# Tuning a nanobody against XisI

The target is the bacterial protein XisI: MNELEKYRSAIKVILTEYYEIANIQVTENREVEASDRLAFDETRDQYLWFRFGWEGKKQIKYIIMYLCIKNGKIWVETDATNFCVVDDLLSAGIPQSDIVLGFHHPSKRELTEFAIA

The starting binder is a nanobody of 123 residues: EVQLVESGGGVVQPGGSLRLSCAASGFTDGNTIMYWYRQAAGIERELIAIIGDLGHIRYVDSVKGRFTISRDNSENTMYLQMNSLRAEDTGLYYCASSLLVSTLSNPKEPDYWGQGTLVTVSS

Predicted starting complex, target first:
């Protein structure tokens, strides 16, 4: 398995587990107001967990977690969770130098041990 | 031929403890989510605890603080430590599992089930 396939597999496993853990208990309401969705595009290396639906009369549509692969590195573009996705990526054997905290402004990435780009 | 085999059920007094085990075999390579369900007589099975391959855990409110789920991936075994047992905890306890890659079409239903182990809490 090449490095890129390893990264894709890790991302899919991690996001799928988060999705399943977060949704299995809470979502058996027959009046489903909002639902979570996974969307994986492995051709373009875009990996999304998002929520879409309604809370009362308010439409809900937002990204819970967005990861992508650019130039051989995993970018954490959005993380609206308490799951600590970086820890799970490191535990999957992805080196710190291949993880970019994309939710930080580029000038702040120099202040960490993670990749700048 | 996936098999899930529960053990550790028995009869205990209220306030007592039991530890259930679920031995898993026959899985191919793949990451799994594992579940404990229980079923009292005349009631639908209910999820009580879930543990992911990465170790993330969720409990229903009725067992939170009394039950502890854990898994040992090297032994392919899941455990449920049940403390402070109550009469309403009586039921048939099932181990269940899903492959993560197979949850896309039926995200809230386990793919595999054990036969169950009986827990009776009576004075």

Residues are numbered sequentially along each chain, not by an antibody convention.

The site centers on a XisI helix that mixes hydrophobic side chains (Val13, Ile14, Tyr18, Ile21) with acidic ones (Glu17, Glu20). The target's loop residues Ile24 and Phe83 and its helical Asp88 extend the surface. All structures and binding effects described here, however plausible, are computed predictions rather than measurements.

Each variant is made from and compared with the working design, meaning the best so far. At first, that is the starting nanobody.

## Design 1: I33V/H56P/L100F

I33V/H56P/L100F is predicted to weaken binding sharply. In the starting binder, Ile33 in CDR1 rests against the target's Glu20, and Leu100 in CDR3 against its Thr16 and Glu17. His56 in CDR2 nestles among the target's Glu17, Tyr18, Ile21 and Phe83 and hydrogen-bonds to Asp88.

The variant cannot be placed reliably on XisI and is dropped. Proline would remove the histidine ring and constrain the backbone, but the three substitutions cannot be judged separately here.

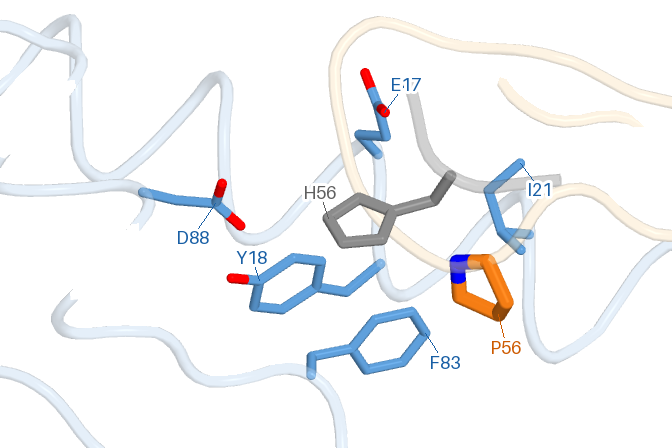
H56P laid onto the earlier pose, with the old side chain gray, the new one orange, and target residues Glu17, Tyr18, Ile21, Phe83 and Asp88 blue. Dashes in these pictures mark polar contacts in a single prediction; the text counts only contacts that most of the models share.

## Design 2: L100N

L100N is computed to be unfavorable for binding. The binder's Leu100 lies against Thr16 and Glu17 of the target, whereas the asparagine variant has no dependable modelled position. Asparagine is similar in size but polar, which suggests that this spot prefers a hydrophobic partner: even threonine and glutamate have carbon atoms to cover. Leucine stays.

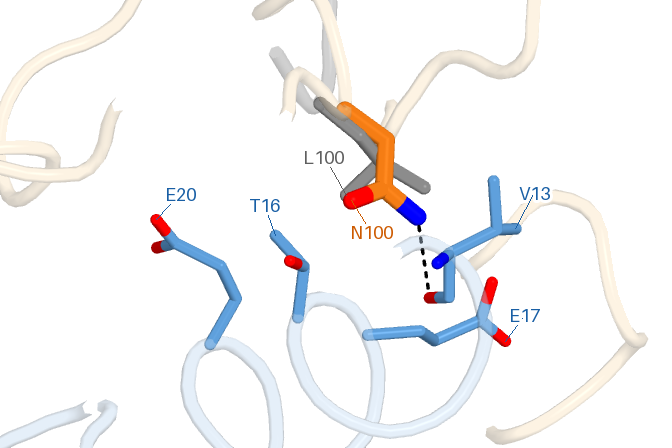
L100N beside the target's Val13, Thr16, Glu17 and Glu20.

## Design 3: I33V/G52T/D53P

The I33V/G52T/D53P variant's predicted grip is far looser than before. Besides shortening the binder's Ile33 next to target Glu20, it alters CDR2, where Gly52 grazes the target's Glu17 and Ile21 and the backbone of Asp53 hydrogen-bonds to that glutamate.

The new contacts are too uncertain to describe. Threonine may crowd the helix, and proline has no backbone NH to donate, but neither effect is isolated. The starting nanobody remains the working design.

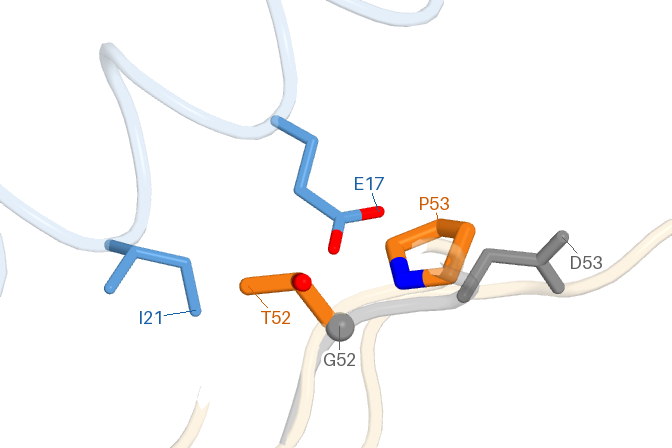
G52T and D53P laid onto the earlier pose, near the target's Glu17 and Ile21.

## Design 4: Y35L/R58N/K108F

Y35L/R58N/K108F strengthens predicted binding. In CDR1, Tyr35 touches the target's Ile24, while its leucine replacement finds no lasting partner. In CDR2, Arg58 leans on target Ile21 and hydrogen-bonds to the backbone of Ile21 and Ala22; the shorter Asn58 keeps the Ile21 bond and meets Ile24. In CDR3, Phe108 lies across the target's Glu20, Asn23 and Ile24, where lysine had no stable contact.

No single change can claim the gain, and all three enter the working design.

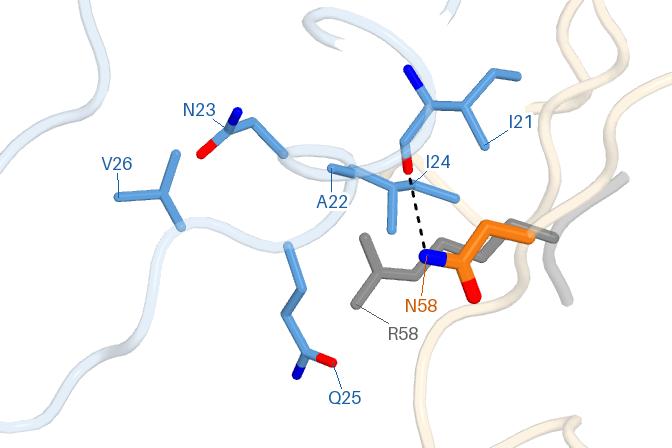
R58N alongside the target stretch from Ile21 to Val26.

## Design 5: L35Y

L35Y is favorable for modelled binding. Leucine at this binder position does not engage XisI consistently, but the restored tyrosine now hydrogen-bonds to the target's Glu20. Its longer reach and hydroxyl group plausibly suit that carboxylate. Tyr35 is carried forward with Asn58 and Phe108.

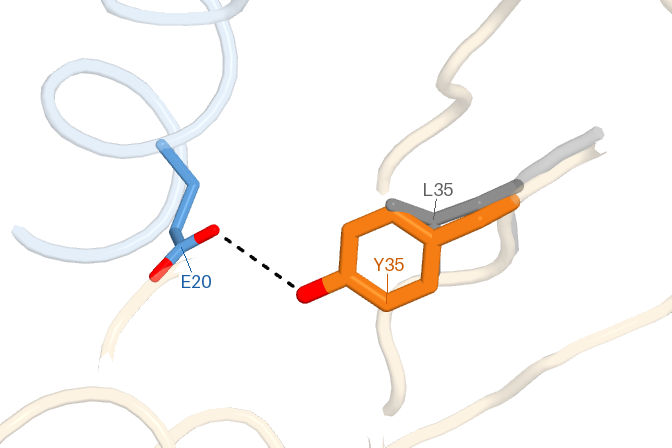
L35Y and the target's Glu20.

## Design 6: N58A

The N58A variant's expected grip is about as tight as before. Alanine gives up the hydrogen bond to the target's Ile21 backbone but still touches Ile21 and Ile24. Elsewhere, binder Pro107 meets target Tyr19, while binder Ile50 loses contact with target Glu20. The bond seems dispensable or compensated, and the working design keeps Asn58.

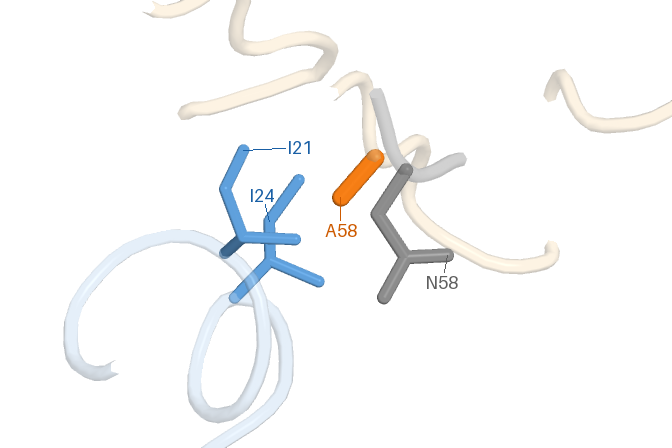
N58A next to the target's Ile21 and Ile24.

## Design 7: D53A

D53A leaves predicted binding essentially unchanged. This CDR2 residue bonds to the target's Glu17 through its backbone, and alanine does the same, which probably explains the tolerance. Binder Pro107 also picks up a contact with target Tyr19, with no clear net benefit. Asp53 stays.

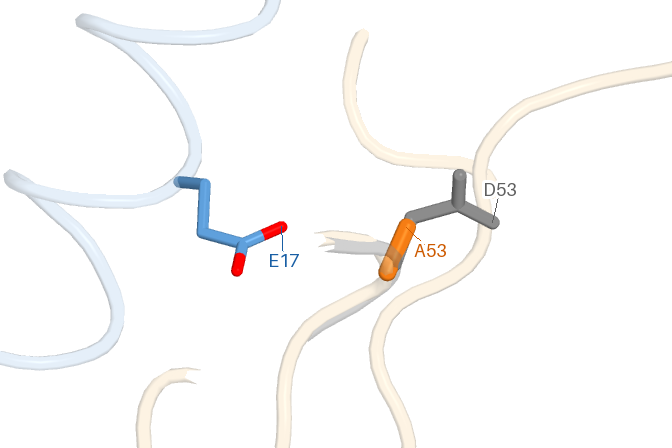
D53A beside the target's Glu17.

## Design 8: L100H

L100H is predicted to be strongly unfavorable for binding. Leucine's fit against the target's Thr16 and Glu17 gives way to a complex with no trustworthy arrangement. Histidine, like asparagine, is more polar than leucine, and it adds a rigid ring. Both results suggest that this CDR3 position needs an aliphatic side chain, and Leu100 is retained.

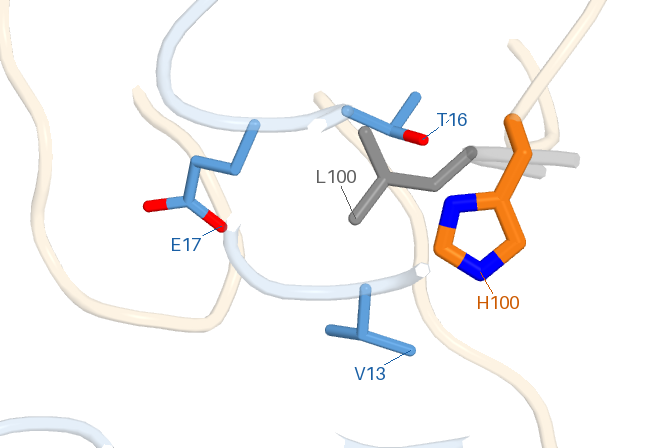
L100H laid onto the earlier pose, with the target's Val13, Thr16 and Glu17.

## Design 9: V101L

The V101L variant's modelled grip is tighter than before. Valine at this CDR3 position makes no persistent contact, while leucine reaches the target's Lys12, Val13 and Thr16. The binder's Leu104 also settles against target Phe40. One extra carbon apparently lets the loop cover more of the helix, and Leu101 joins the working design.

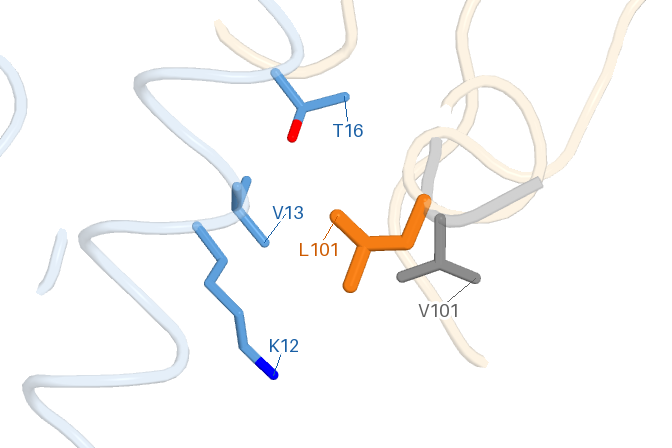
V101L with the target's Lys12, Val13 and Thr16.

## Design 10: N58A

N58A, now tested alongside Leu101, is neutral for predicted binding. Alanine again loses the bond to the target's Ile21 backbone while staying against Ile21 and Ile24, and binder Ile50 again parts from target Glu20. No new contact appears elsewhere this time, which supports the idea that the bond contributes little. Asn58 remains.

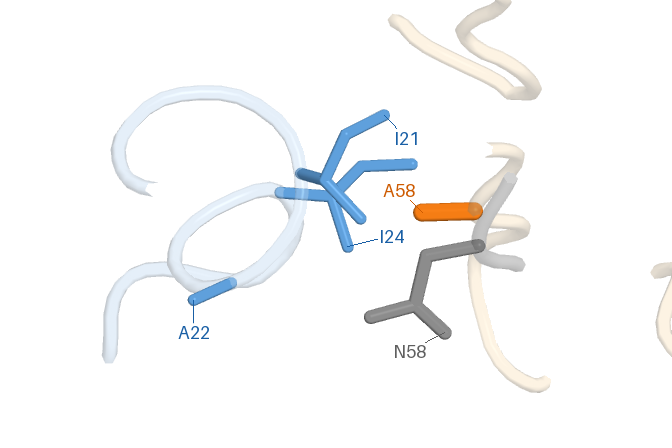
N58A near the target's Ile21, Ala22 and Ile24.

## Design 11: F108G

F108G leaves computed binding about where it was. Removing the ring ends this CDR3 position's contacts with the target's Glu20, Asn23 and Ile24, and binder Tyr35 loses its hydrogen bond to Glu20. The contacts do not explain why these losses cost so little. The working design keeps Phe108.

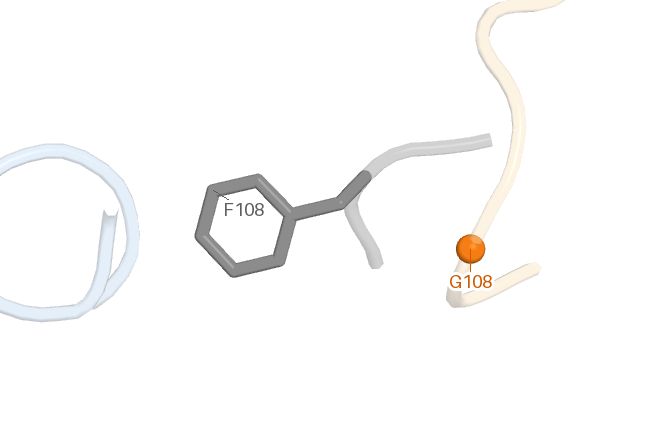
F108G with the old binder laid onto the new pose and no target residue close enough to draw.

## Design 12: F108K

The F108K variant's predicted grip is neither noticeably tighter nor looser. Like glycine, the original lysine fails to replace the ring's contacts, and the bond from binder Tyr35 to target Glu20 disappears. Phe108 is kept, but it looks optional in this background, a warning against crediting it with the gain in design 4.

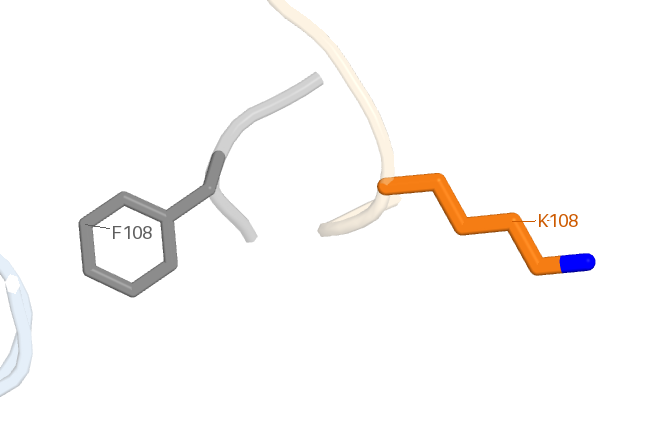
F108K with the old binder laid onto the new pose and no target residue within drawing range.

## Design 13: Y59L

Y59L is expected to make little difference to binding. Tyr59 in CDR2 only brushes the target's Ile24 and Gln25, and leucine only brushes Ile24. So peripheral a side chain probably has little to lose. Tyr59 stays.

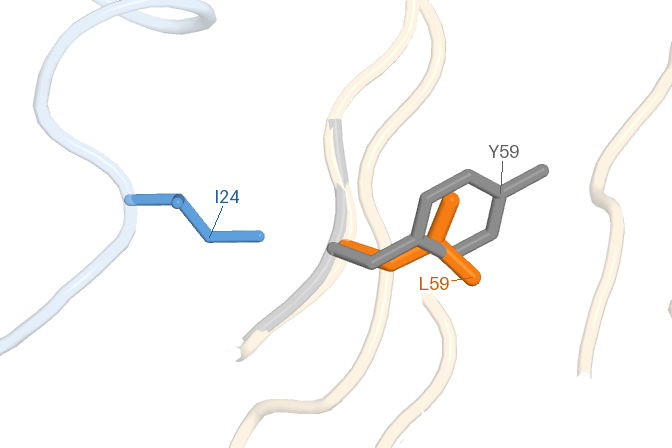
Y59L and the target's Ile24.

## Design 14: H56N

H56N is unfavorable for predicted binding. Asparagine preserves this CDR2 position's backbone bond to target Glu17 and its contacts with Glu17, Tyr18, Ile21 and Phe83, and even adds a hydrogen bond to Glu17. However, the bond to target Asp88 is lost, as is the backbone bond from binder Asp61 to target Gln25.

Histidine's ring may fill this space better while reaching Asp88, so a new bond need not repay a lost one. His56 is retained.

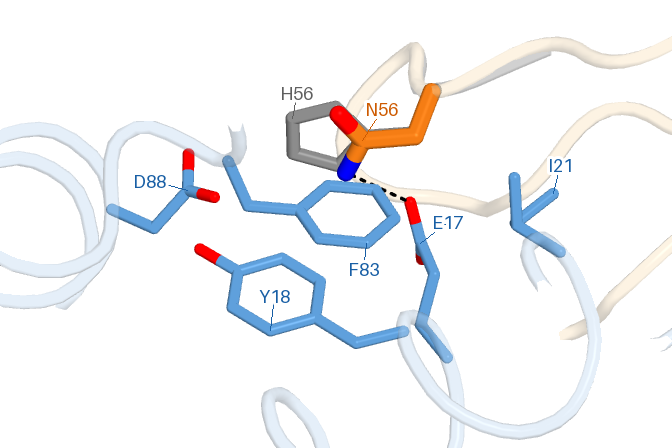
H56N among the target's Glu17, Tyr18, Ile21, Phe83 and Asp88.

## Design 15: G55A

The G55A variant's computed grip is much the same as before. Gly55 in CDR2 skims the target's Glu17, whereas alanine forms a backbone hydrogen bond to it. Meanwhile, binder Asp61 loses its backbone bond to target Gln25. The changes may offset each other, and Gly55 stays.

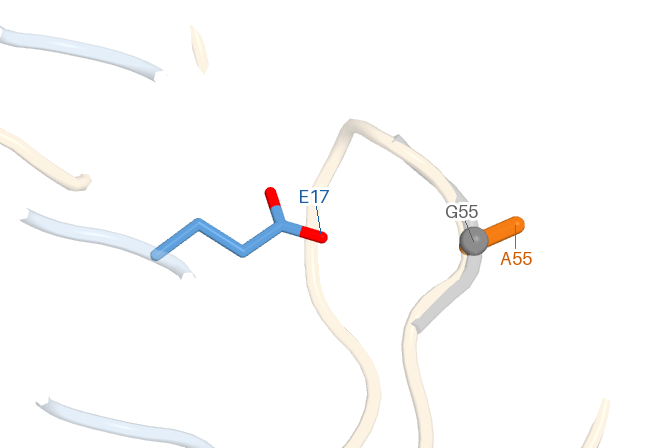
G55A beside the target's Glu17.

## Design 16: I57W

I57W leaves modelled binding roughly unchanged. Isoleucine and the much larger tryptophan both make only glancing contact with the target's Ile21, suggesting that this CDR2 side chain points mostly away from the interface. The substitution is not carried forward.

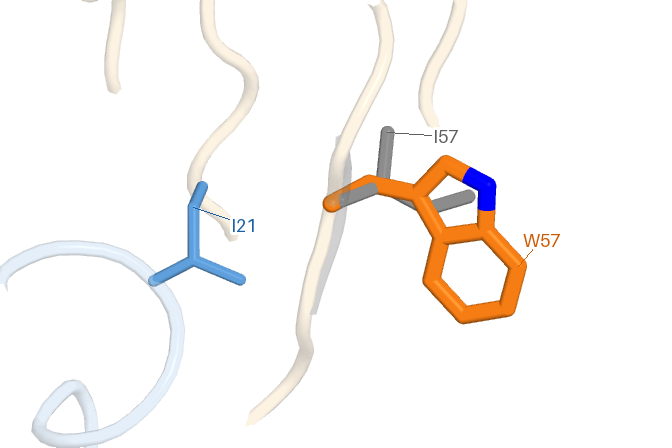
I57W near the target's Ile21.

## The final design: R58N/V101L/K108F

Design 9 is the best of the series. It is predicted to bind far better than the starting nanobody, and its interface is modelled with confidence.

Its sequence is: EVQLVESGGGVVQPGGSLRLSCAASGFTDGNTIMYWYRQAAGIERELIAIIGDLGHINYVDSVKGRFTISRDNSENTMYLQMNSLRAEDTGLYYCASSLLLSTLSNPFEPDYWGQGTLVTVSS

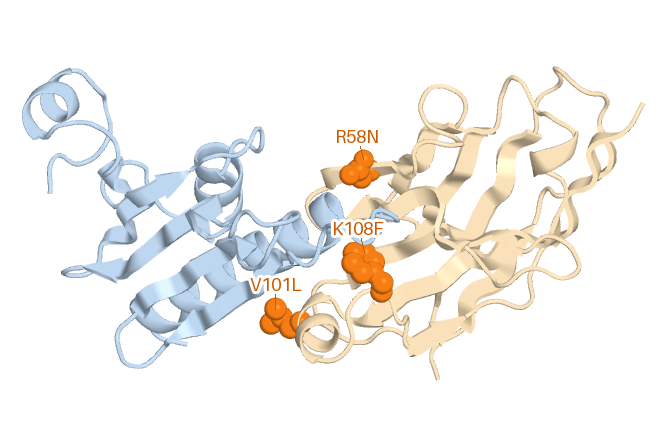
The whole final complex, with XisI pale blue, the nanobody pale orange, and the R58N, V101L and K108F side chains as orange spheres.

## What XisI wants from a binder

The predictions favor aliphatic CDR3 side chains along the target helix: leucine at binder position 100 against Val13, Thr16 and Glu17, and leucine rather than valine at 101 to extend the cover toward Lys12. They also favor hydrogen-bond partners for the target's acids. The binder's His56 reaches target Asp88 while sitting against Tyr18, Ile21 and Phe83, and the CDR2 backbone engages target Glu17. Tyrosine does better than leucine at binder position 35, although its bond to target Glu20 can vanish without clear cost.

Other binder positions are more forgiving. Asparagine and alanine serve about equally at 58, and the single substitutions tried at 53, 55, 57, 59 and 108 change little. The predictions argue against polar replacements for the binder's Leu100 and against trading His56 for asparagine. Proline at 53 or 56, threonine at 52, valine at 33 and phenylalanine at 100 also deserve caution, though they appear only in combinations.